Designing a minibinder against a UspA domain-containing protein from Reinekea

Target sequence: MYQHILAPIDVSVPTIGEQILEKALFHLRYGNADITLLAVAPVKADENAIDEIRSQLMAFAEHHIAANEGRIHLKVSQGLPSDQVLKTATDIQAGAIFIGSHRGGGSQLGRPTLGSTAAKICSQAECDVVVVKAS

Starting binder sequence: MKKKKSEKEILKRFEKALRRMRRKGLDDDDNDEDESEIMNIFIKAKSEKQLKALMKLAKKYLKSSSKKSRRFVSSLEKYKKRKLKK

Computed backbone of the complex, before any changes:
């Protein structure tokens, strides 16, 4: 059973974030897992943009935090997404990283493919990676 | 009665986390846990009155500190405005 799950969340696409978190919440509810939600601000984001991303992550998480007694942690970092996800996974000793199969995205018809960020995380992570498919 | 006691305890936890963050400085990566706790408590606020009280405490402890602490306070204000708009 995972004890700590890292779930990177793109706050600009909250519907995908909700699907990722729903899968991770199973392990919180039926296991003893903590979950860290990570938003990664772009390298060139100024401090106002980072503040806005933090506020958006709080808004994304609010219903889930109200329901789950302190087992959901929020973190904002800045940098290249795959690098920040991999670094955070090491820092919190995550047993698993839960990610979507592609970024920036509305739904795409046909076969979904891994985005470059997801592919790099799958290739380089030292823990389990769970790719959450859109439903 | 139990709601009032729980609310007082929540404010004490919030204030304690703010004191730890001020003591450590917000430029330190070791503040992630305290930032997360503060955001969690802020999110769980049940009333506009409680949310305003929490915001007042955050400003008291962090606004005159480092540039990063002022930005964190700004993030909480943005969230408060978003939540109260609903």
């Amino acid at each position: 059973m995972y004890q700590h799950i890292l779930a990177p969340i793109d706050v600009s696409v909250p519907t995908i974030g909700e699907q990722i978190l729903e899968k991770a919440l199973f392990h919180l509810r039926y296991g003893n897992a903590d979950i860290t939600l990570l938003a990664v601000a772009p390298v060139k984001a100024d401090e106002n943009a980072i503040d806005e991303i933090r506020s958006q992550l709080m808004a994304f998480a609010e219903h889930h935090i109200a329901a789950n007694e302190g087992r959901i942690h929020l973190k904002v970092s800045q940098g290249l997404p795959s690098d920040q996800v991999l670094k955070t996974a090491t820092d919190i000793q995550a047993g698993a990283i839960f990610i979507g199969s592609h970024r920036g995205g509305g739904s795409q018809l046909g076969r979904p493919t891994l985005g470059s960020t997801a592919a790099k995380i799958c290739s380089q992570a030292e823990c389990d990676v769970v790719v959450v498919k859109a439903s | 009665m139990k709601k009032k006691k729980s609310e007082k305890e929540i404010l004490k936890r919030f204030e304690k986390a703010l004191r730890r963050m001020r003591r450590k400085g917000l430029d330190d990566d070791d503040n992630d846990e305290d930032e997360s706790e503060i955001m969690n408590i802020f999110i769980k606020a049940k009333s506009e009155k409680q949310l305003k009280a929490l915001m007042k405490l955050a400003k008291k402890y962090l606004k005159s500190s480092s540039k990063k602490s002022r930005r964190f306070v700004s993030s909480l204000e943005k969230y408060k405005k978003r939540k109260l708009k609903k």

All structures and binding changes described here were predicted by a computational model, and none was observed experimentally.

1. For the binder mutations N40S and I43S, the model expected binding to fall sharply from that of the starting design. In binder helix 2, N40 had touched target I65 and hydrogen-bonded to the backbone of target I72, while I43 had rested against target M58, E62 and I65. The variant could not be placed reliably, perhaps because the short serines left this largely hydrophobic patch uncovered.

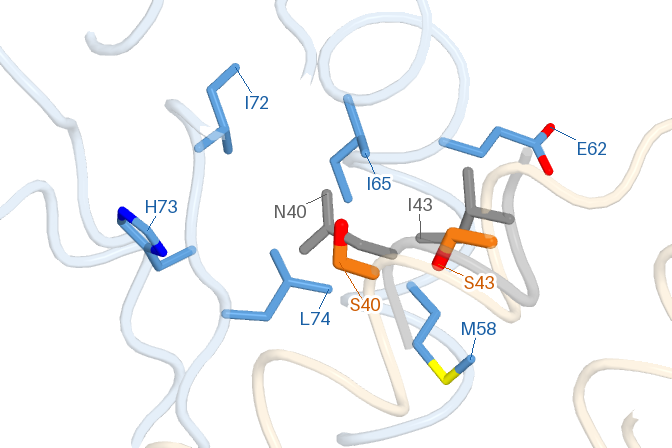
I43S and N40S near target M58, E62, I65 and I72, with old side chains gray, new ones orange and target residues blue. Only one of the repeated predictions is pictured each time, with dashes for its possible hydrogen bonds; the discussion ignores those that don't recur across predictions.

2. What D32I, F42L, F72L and S75L did to predicted binding was weaken it greatly. Binder D32 had formed a salt bridge with target K75, and binder S75 had hydrogen-bonded to target D51 and R54, roles that hydrocarbon side chains cannot fill. The two phenylalanines had touched target M58 and R54, respectively. No dependable complex emerged.

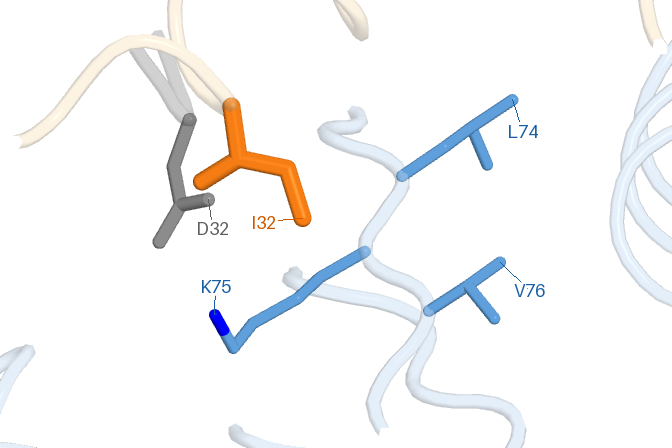
D32I near target L74, K75 and V76, with the variant laid onto the earlier pose.

3. Of the two, the best design so far and its F72E/L76G variant, the former was predicted to bind far better. In binder helix 4, F72 had lain against target R54 and L76 against target M58. The variant's position was uncertain. It probably lacked nonpolar surface here, and glycine may also have loosened the helix.

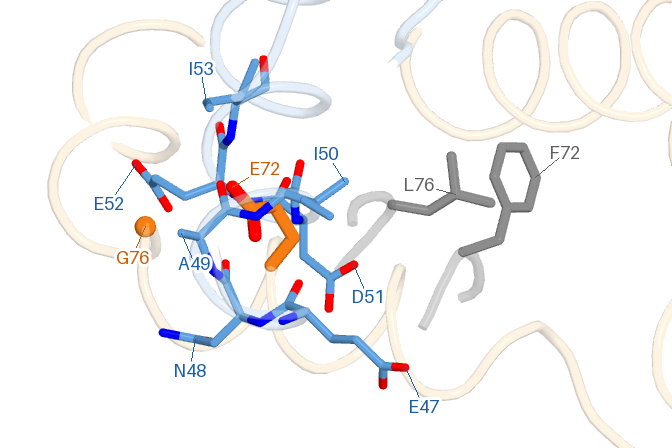
F72E and L76G near target E47 through I53, with the variant laid onto the earlier pose.

4. The variant with K67R, S75W, L76I and K86H had much lower predicted affinity than the best design so far. Binder W75 reached target R54, S55 and M58 but lost serine's hydrogen bonds to target D51 and R54. The binder shifted, plausibly to accommodate the large ring. Despite some new contacts, its salt bridges to target E47, E62 and K75 disappeared, and binder I76 no longer held target M58.

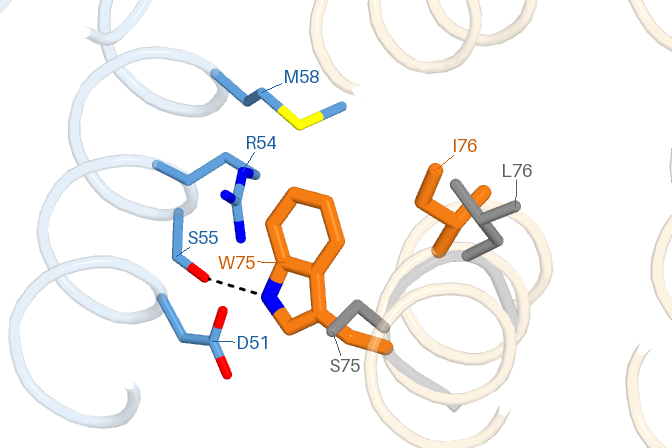
S75W and L76I near target D51, R54, S55 and M58, with the old binder laid onto the new pose.

5. With Y79R and R82Y, the predicted strength of binding shrank greatly. Binder Y79 had spanned target S55, M58 and A59 and hydrogen-bonded to target E62, while binder R82 had paired with target E52. Exchanging the ring and the charge presumably suited neither site, and the model found no convincing arrangement.

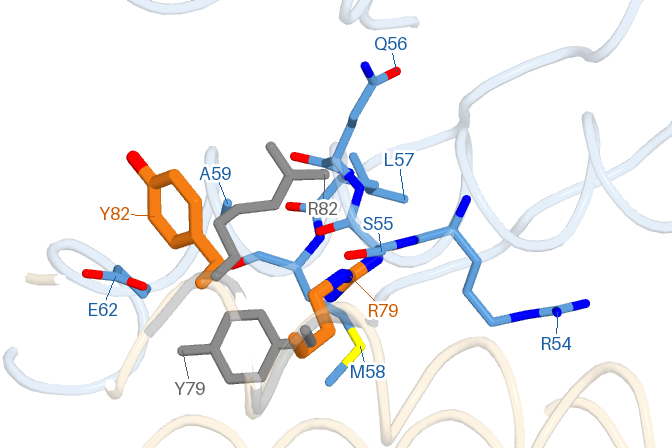
Y79R and R82Y near target S55, M58, A59 and E62, with the variant laid onto the earlier pose.

6. For M39F, S74Y, S75T and R82S, the model expected binding to drop steeply. Binder M39 had fitted among target R54, M58 and L74, while binder S74 and S75 had sat by target D51. Larger side chains may have crowded these sites, and serine could not replace binder R82's salt bridge to target E52. The docking was too uncertain to confirm either explanation.

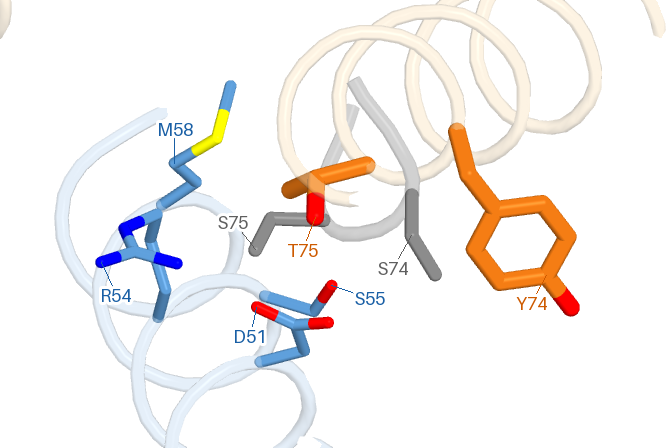
S75T and S74Y near target D51, R54, S55 and M58.

7. Together, N40G, K44Q, K67I and F72N greatly weakened predicted binding. The original side chains had touched target I65 (from binder 40 and 44), E47 (from binder 67) and R54 (from binder 72). Removing an amide, a salt bridge and an aromatic ring probably undermined both helices, and the variant had no trustworthy placement.

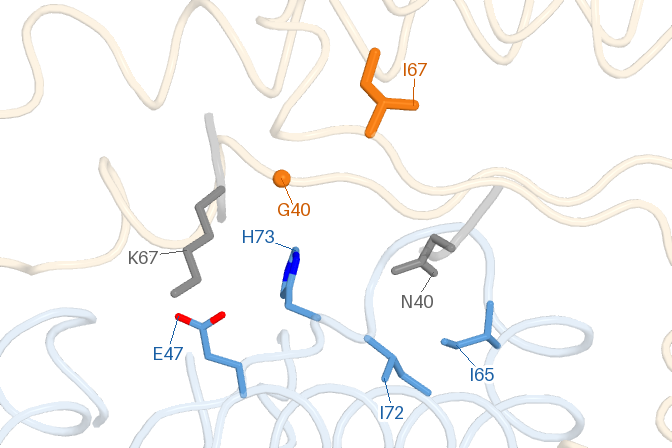
K67I and N40G near target E47, I65, I72 and H73, with the variant laid onto the earlier pose.

8. Between the best design so far and its K44L/K67E variant, the better predicted binder was the variant. Binder K44 had touched only target I65, whereas leucine also reached target A66 and E69. Binder E67 replaced a salt bridge with a like charge beside target E47, so the wider nonpolar contact at 44 was the likelier benefit, although it was not tested alone. Both mutations were carried forward.

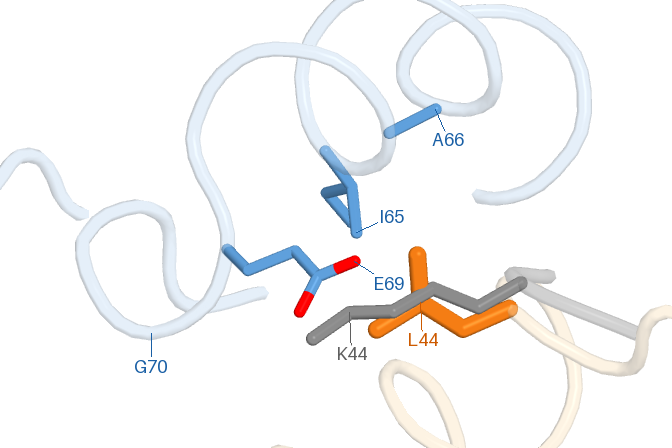
K44L near target I65, A66, E69 and G70.

9. Predicted affinity was far lower with N40S, E67L, R71W and R82K than for the round 8 design. Binder S40 only grazed target I65 and I72, losing the backbone hydrogen bond. Binder W71 kept contact with target E47 but not D51, and binder L67 and K82 made no lasting contacts. The acidic stretch of the target helix seemed poorly served by the new hydrophobic residues.

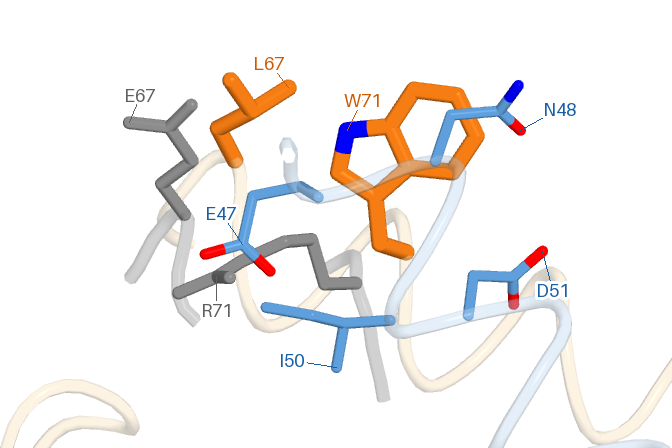
R71W and E67L near target E47, N48, I50 and D51.

10. With M39V, E67H, K78S and Y79V, modelled binding became much weaker. Both valines retained only target M58, giving up target R54 and L74 on one side and A59 and E62 on the other. Binder S78 lost lysine's hold on target N48 and D51. New contacts, including a hydrogen bond from binder H67 to target E47, apparently could not compensate for the shorter side chains.

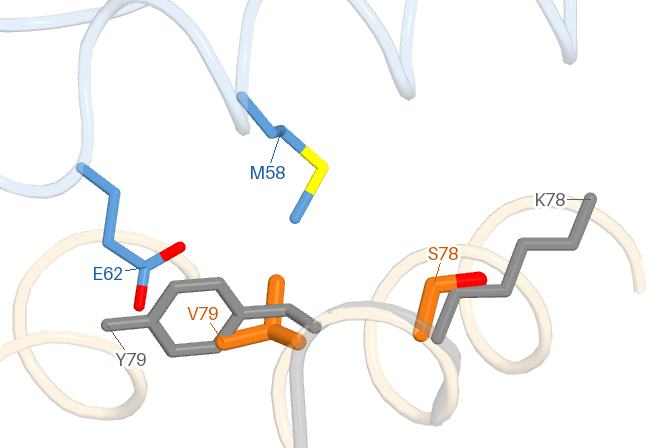
Y79V and K78S near target M58 and E62, with the old binder laid onto the new pose.

11. For E67K, K68E, R71S and R82K, the model expected binding to rise. Restoring binder K67 removed the like charge beside target E47, and binder S71 hydrogen-bonded to target D51, which arginine had only touched. Binder K82 kept the salt bridge to target E52 and hydrogen bond to target S55, while binder 68 made no steady contact before or after. Better polar matching may have outweighed lost hydrogen bonds at binder K78 and Y79. All four mutations were kept.

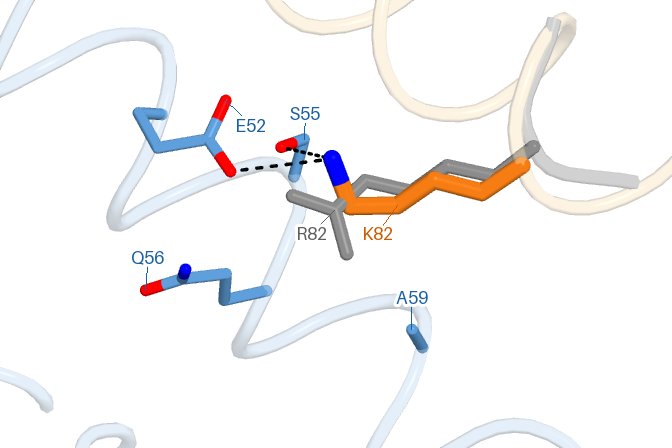
R82K near target E52, S55, Q56 and A59.

12. What N40K and K78E did to predicted binding was reduce it sharply relative to the round 11 design. Binder K40 hydrogen-bonded to target G70 and H73 but abandoned target I65 and I72. Binder E78 lost the hydrogen bond to target N48 and sat near target E52, where the two negative charges probably repelled.

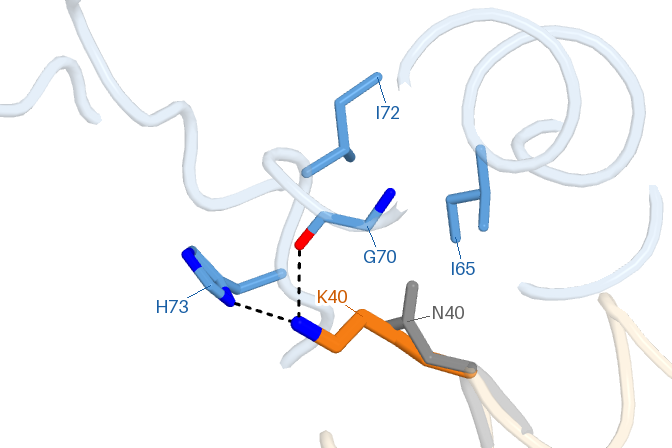
N40K near target I65, G70, I72 and H73.

13. The best design so far was predicted to bind far better than its M39F/L44A/S71A/L76I variant, whose placement was unreliable. The alanines removed binder L44's reach across target I65, A66 and E69 and binder S71's hydrogen bond to target D51. The other mutations changed the shapes meeting target M58, possibly spoiling the fit.

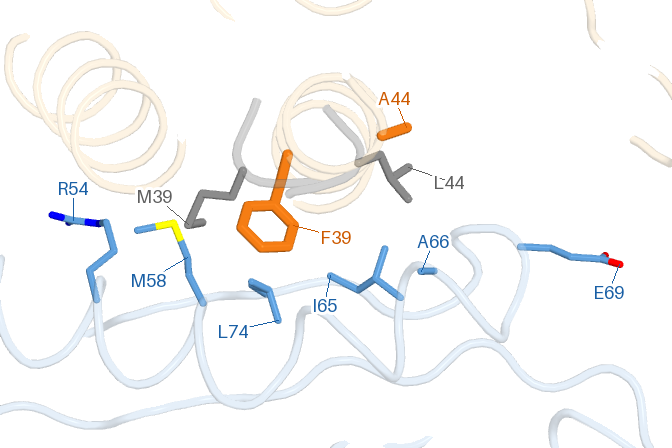
M39F and L44A near target R54, M58, I65, A66, E69 and L74.

14. The N40R/F72Y variant had much lower computed affinity than the best design so far. Binder R40 preserved asparagine's contacts with target I65 and I72 and added a hydrogen bond to target H73. Binder Y72 still lay against target R54. These contacts did not explain the loss.

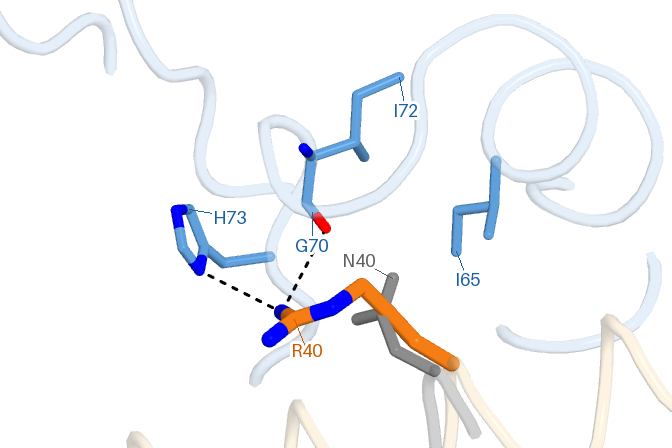
N40R near target I65, G70, I72 and H73.

15. With M1S and F72Y, the predicted strength of binding declined. Binder position 1, in a loop, made no stable target contact in either form, and binder Y72 again met target R54. The added hydroxyl may have been unfavorable, though the contacts did not show why. The drop was smaller than in round 14, suggesting that N40R had carried its own cost.

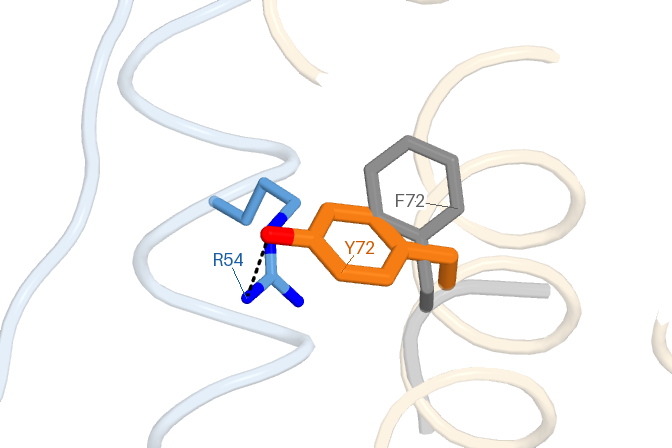
F72Y near target R54.

16. For E35D, M39F, F72W and Y79V, the model expected binding to fall steeply and gave no credible complex. Binder E35 had only brushed target R54. Larger rings at binder 39 and 72 may have crowded that arginine, while valine could not reproduce binder Y79's broad contact or its side-chain hydrogen bond to target E62.

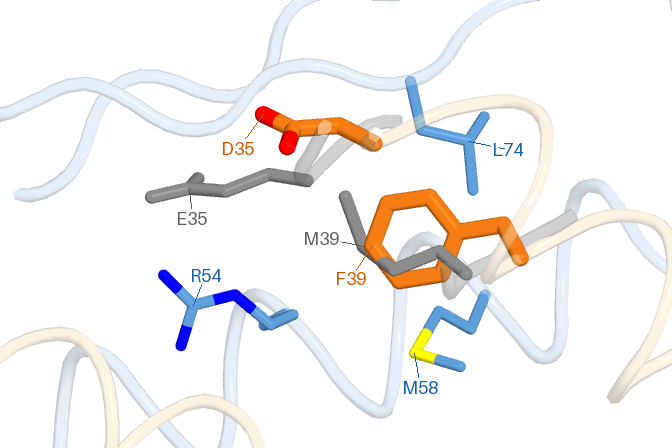
M39F and E35D near target R54, M58 and L74.

The overall best was the round 11 design, carrying K44L, K68E, R71S and R82K, with position 67 back to lysine. It had a confidently modelled interface and was predicted to bind far better than the start.

Final binder sequence: MKKKKSEKEILKRFEKALRRMRRKGLDDDDNDEDESEIMNIFILAKSEKQLKALMKLAKKYLKSSSKESRSFVSSLEKYKKKKLKK

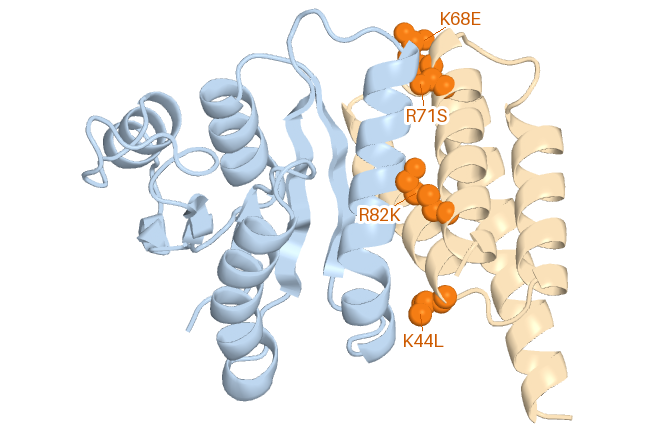
The final complex, with the target pale blue, the binder pale orange and side chains that differ from the start as orange spheres.

Because mutations always came in groups, preferences at single positions remained inferences. The predictions favored a hydrophobic center: binder M39, F42, I43, L76 and Y79 around target M58, with F72 against target R54 and I43 and L44 covering target I65. Along the target strand, they favored binder N40 and S36 hydrogen-bonding to the backbone of target I72 and L74, and acidic binder D32 pairing with target K75.

Near target D51, the predictions favored small hydroxyl side chains at binder 71, 74 and 75. Lysines at binder 67, 78, 82 and 86 suited the acidic face formed by target E47, D51, E52 and E62. The changes to avoid, judging from the variants predicted to bind less well, were shrinking the hydrophobic center, enlarging binder 39 or 75, replacing binder N40, F72 or Y79, and putting an acid at binder 78.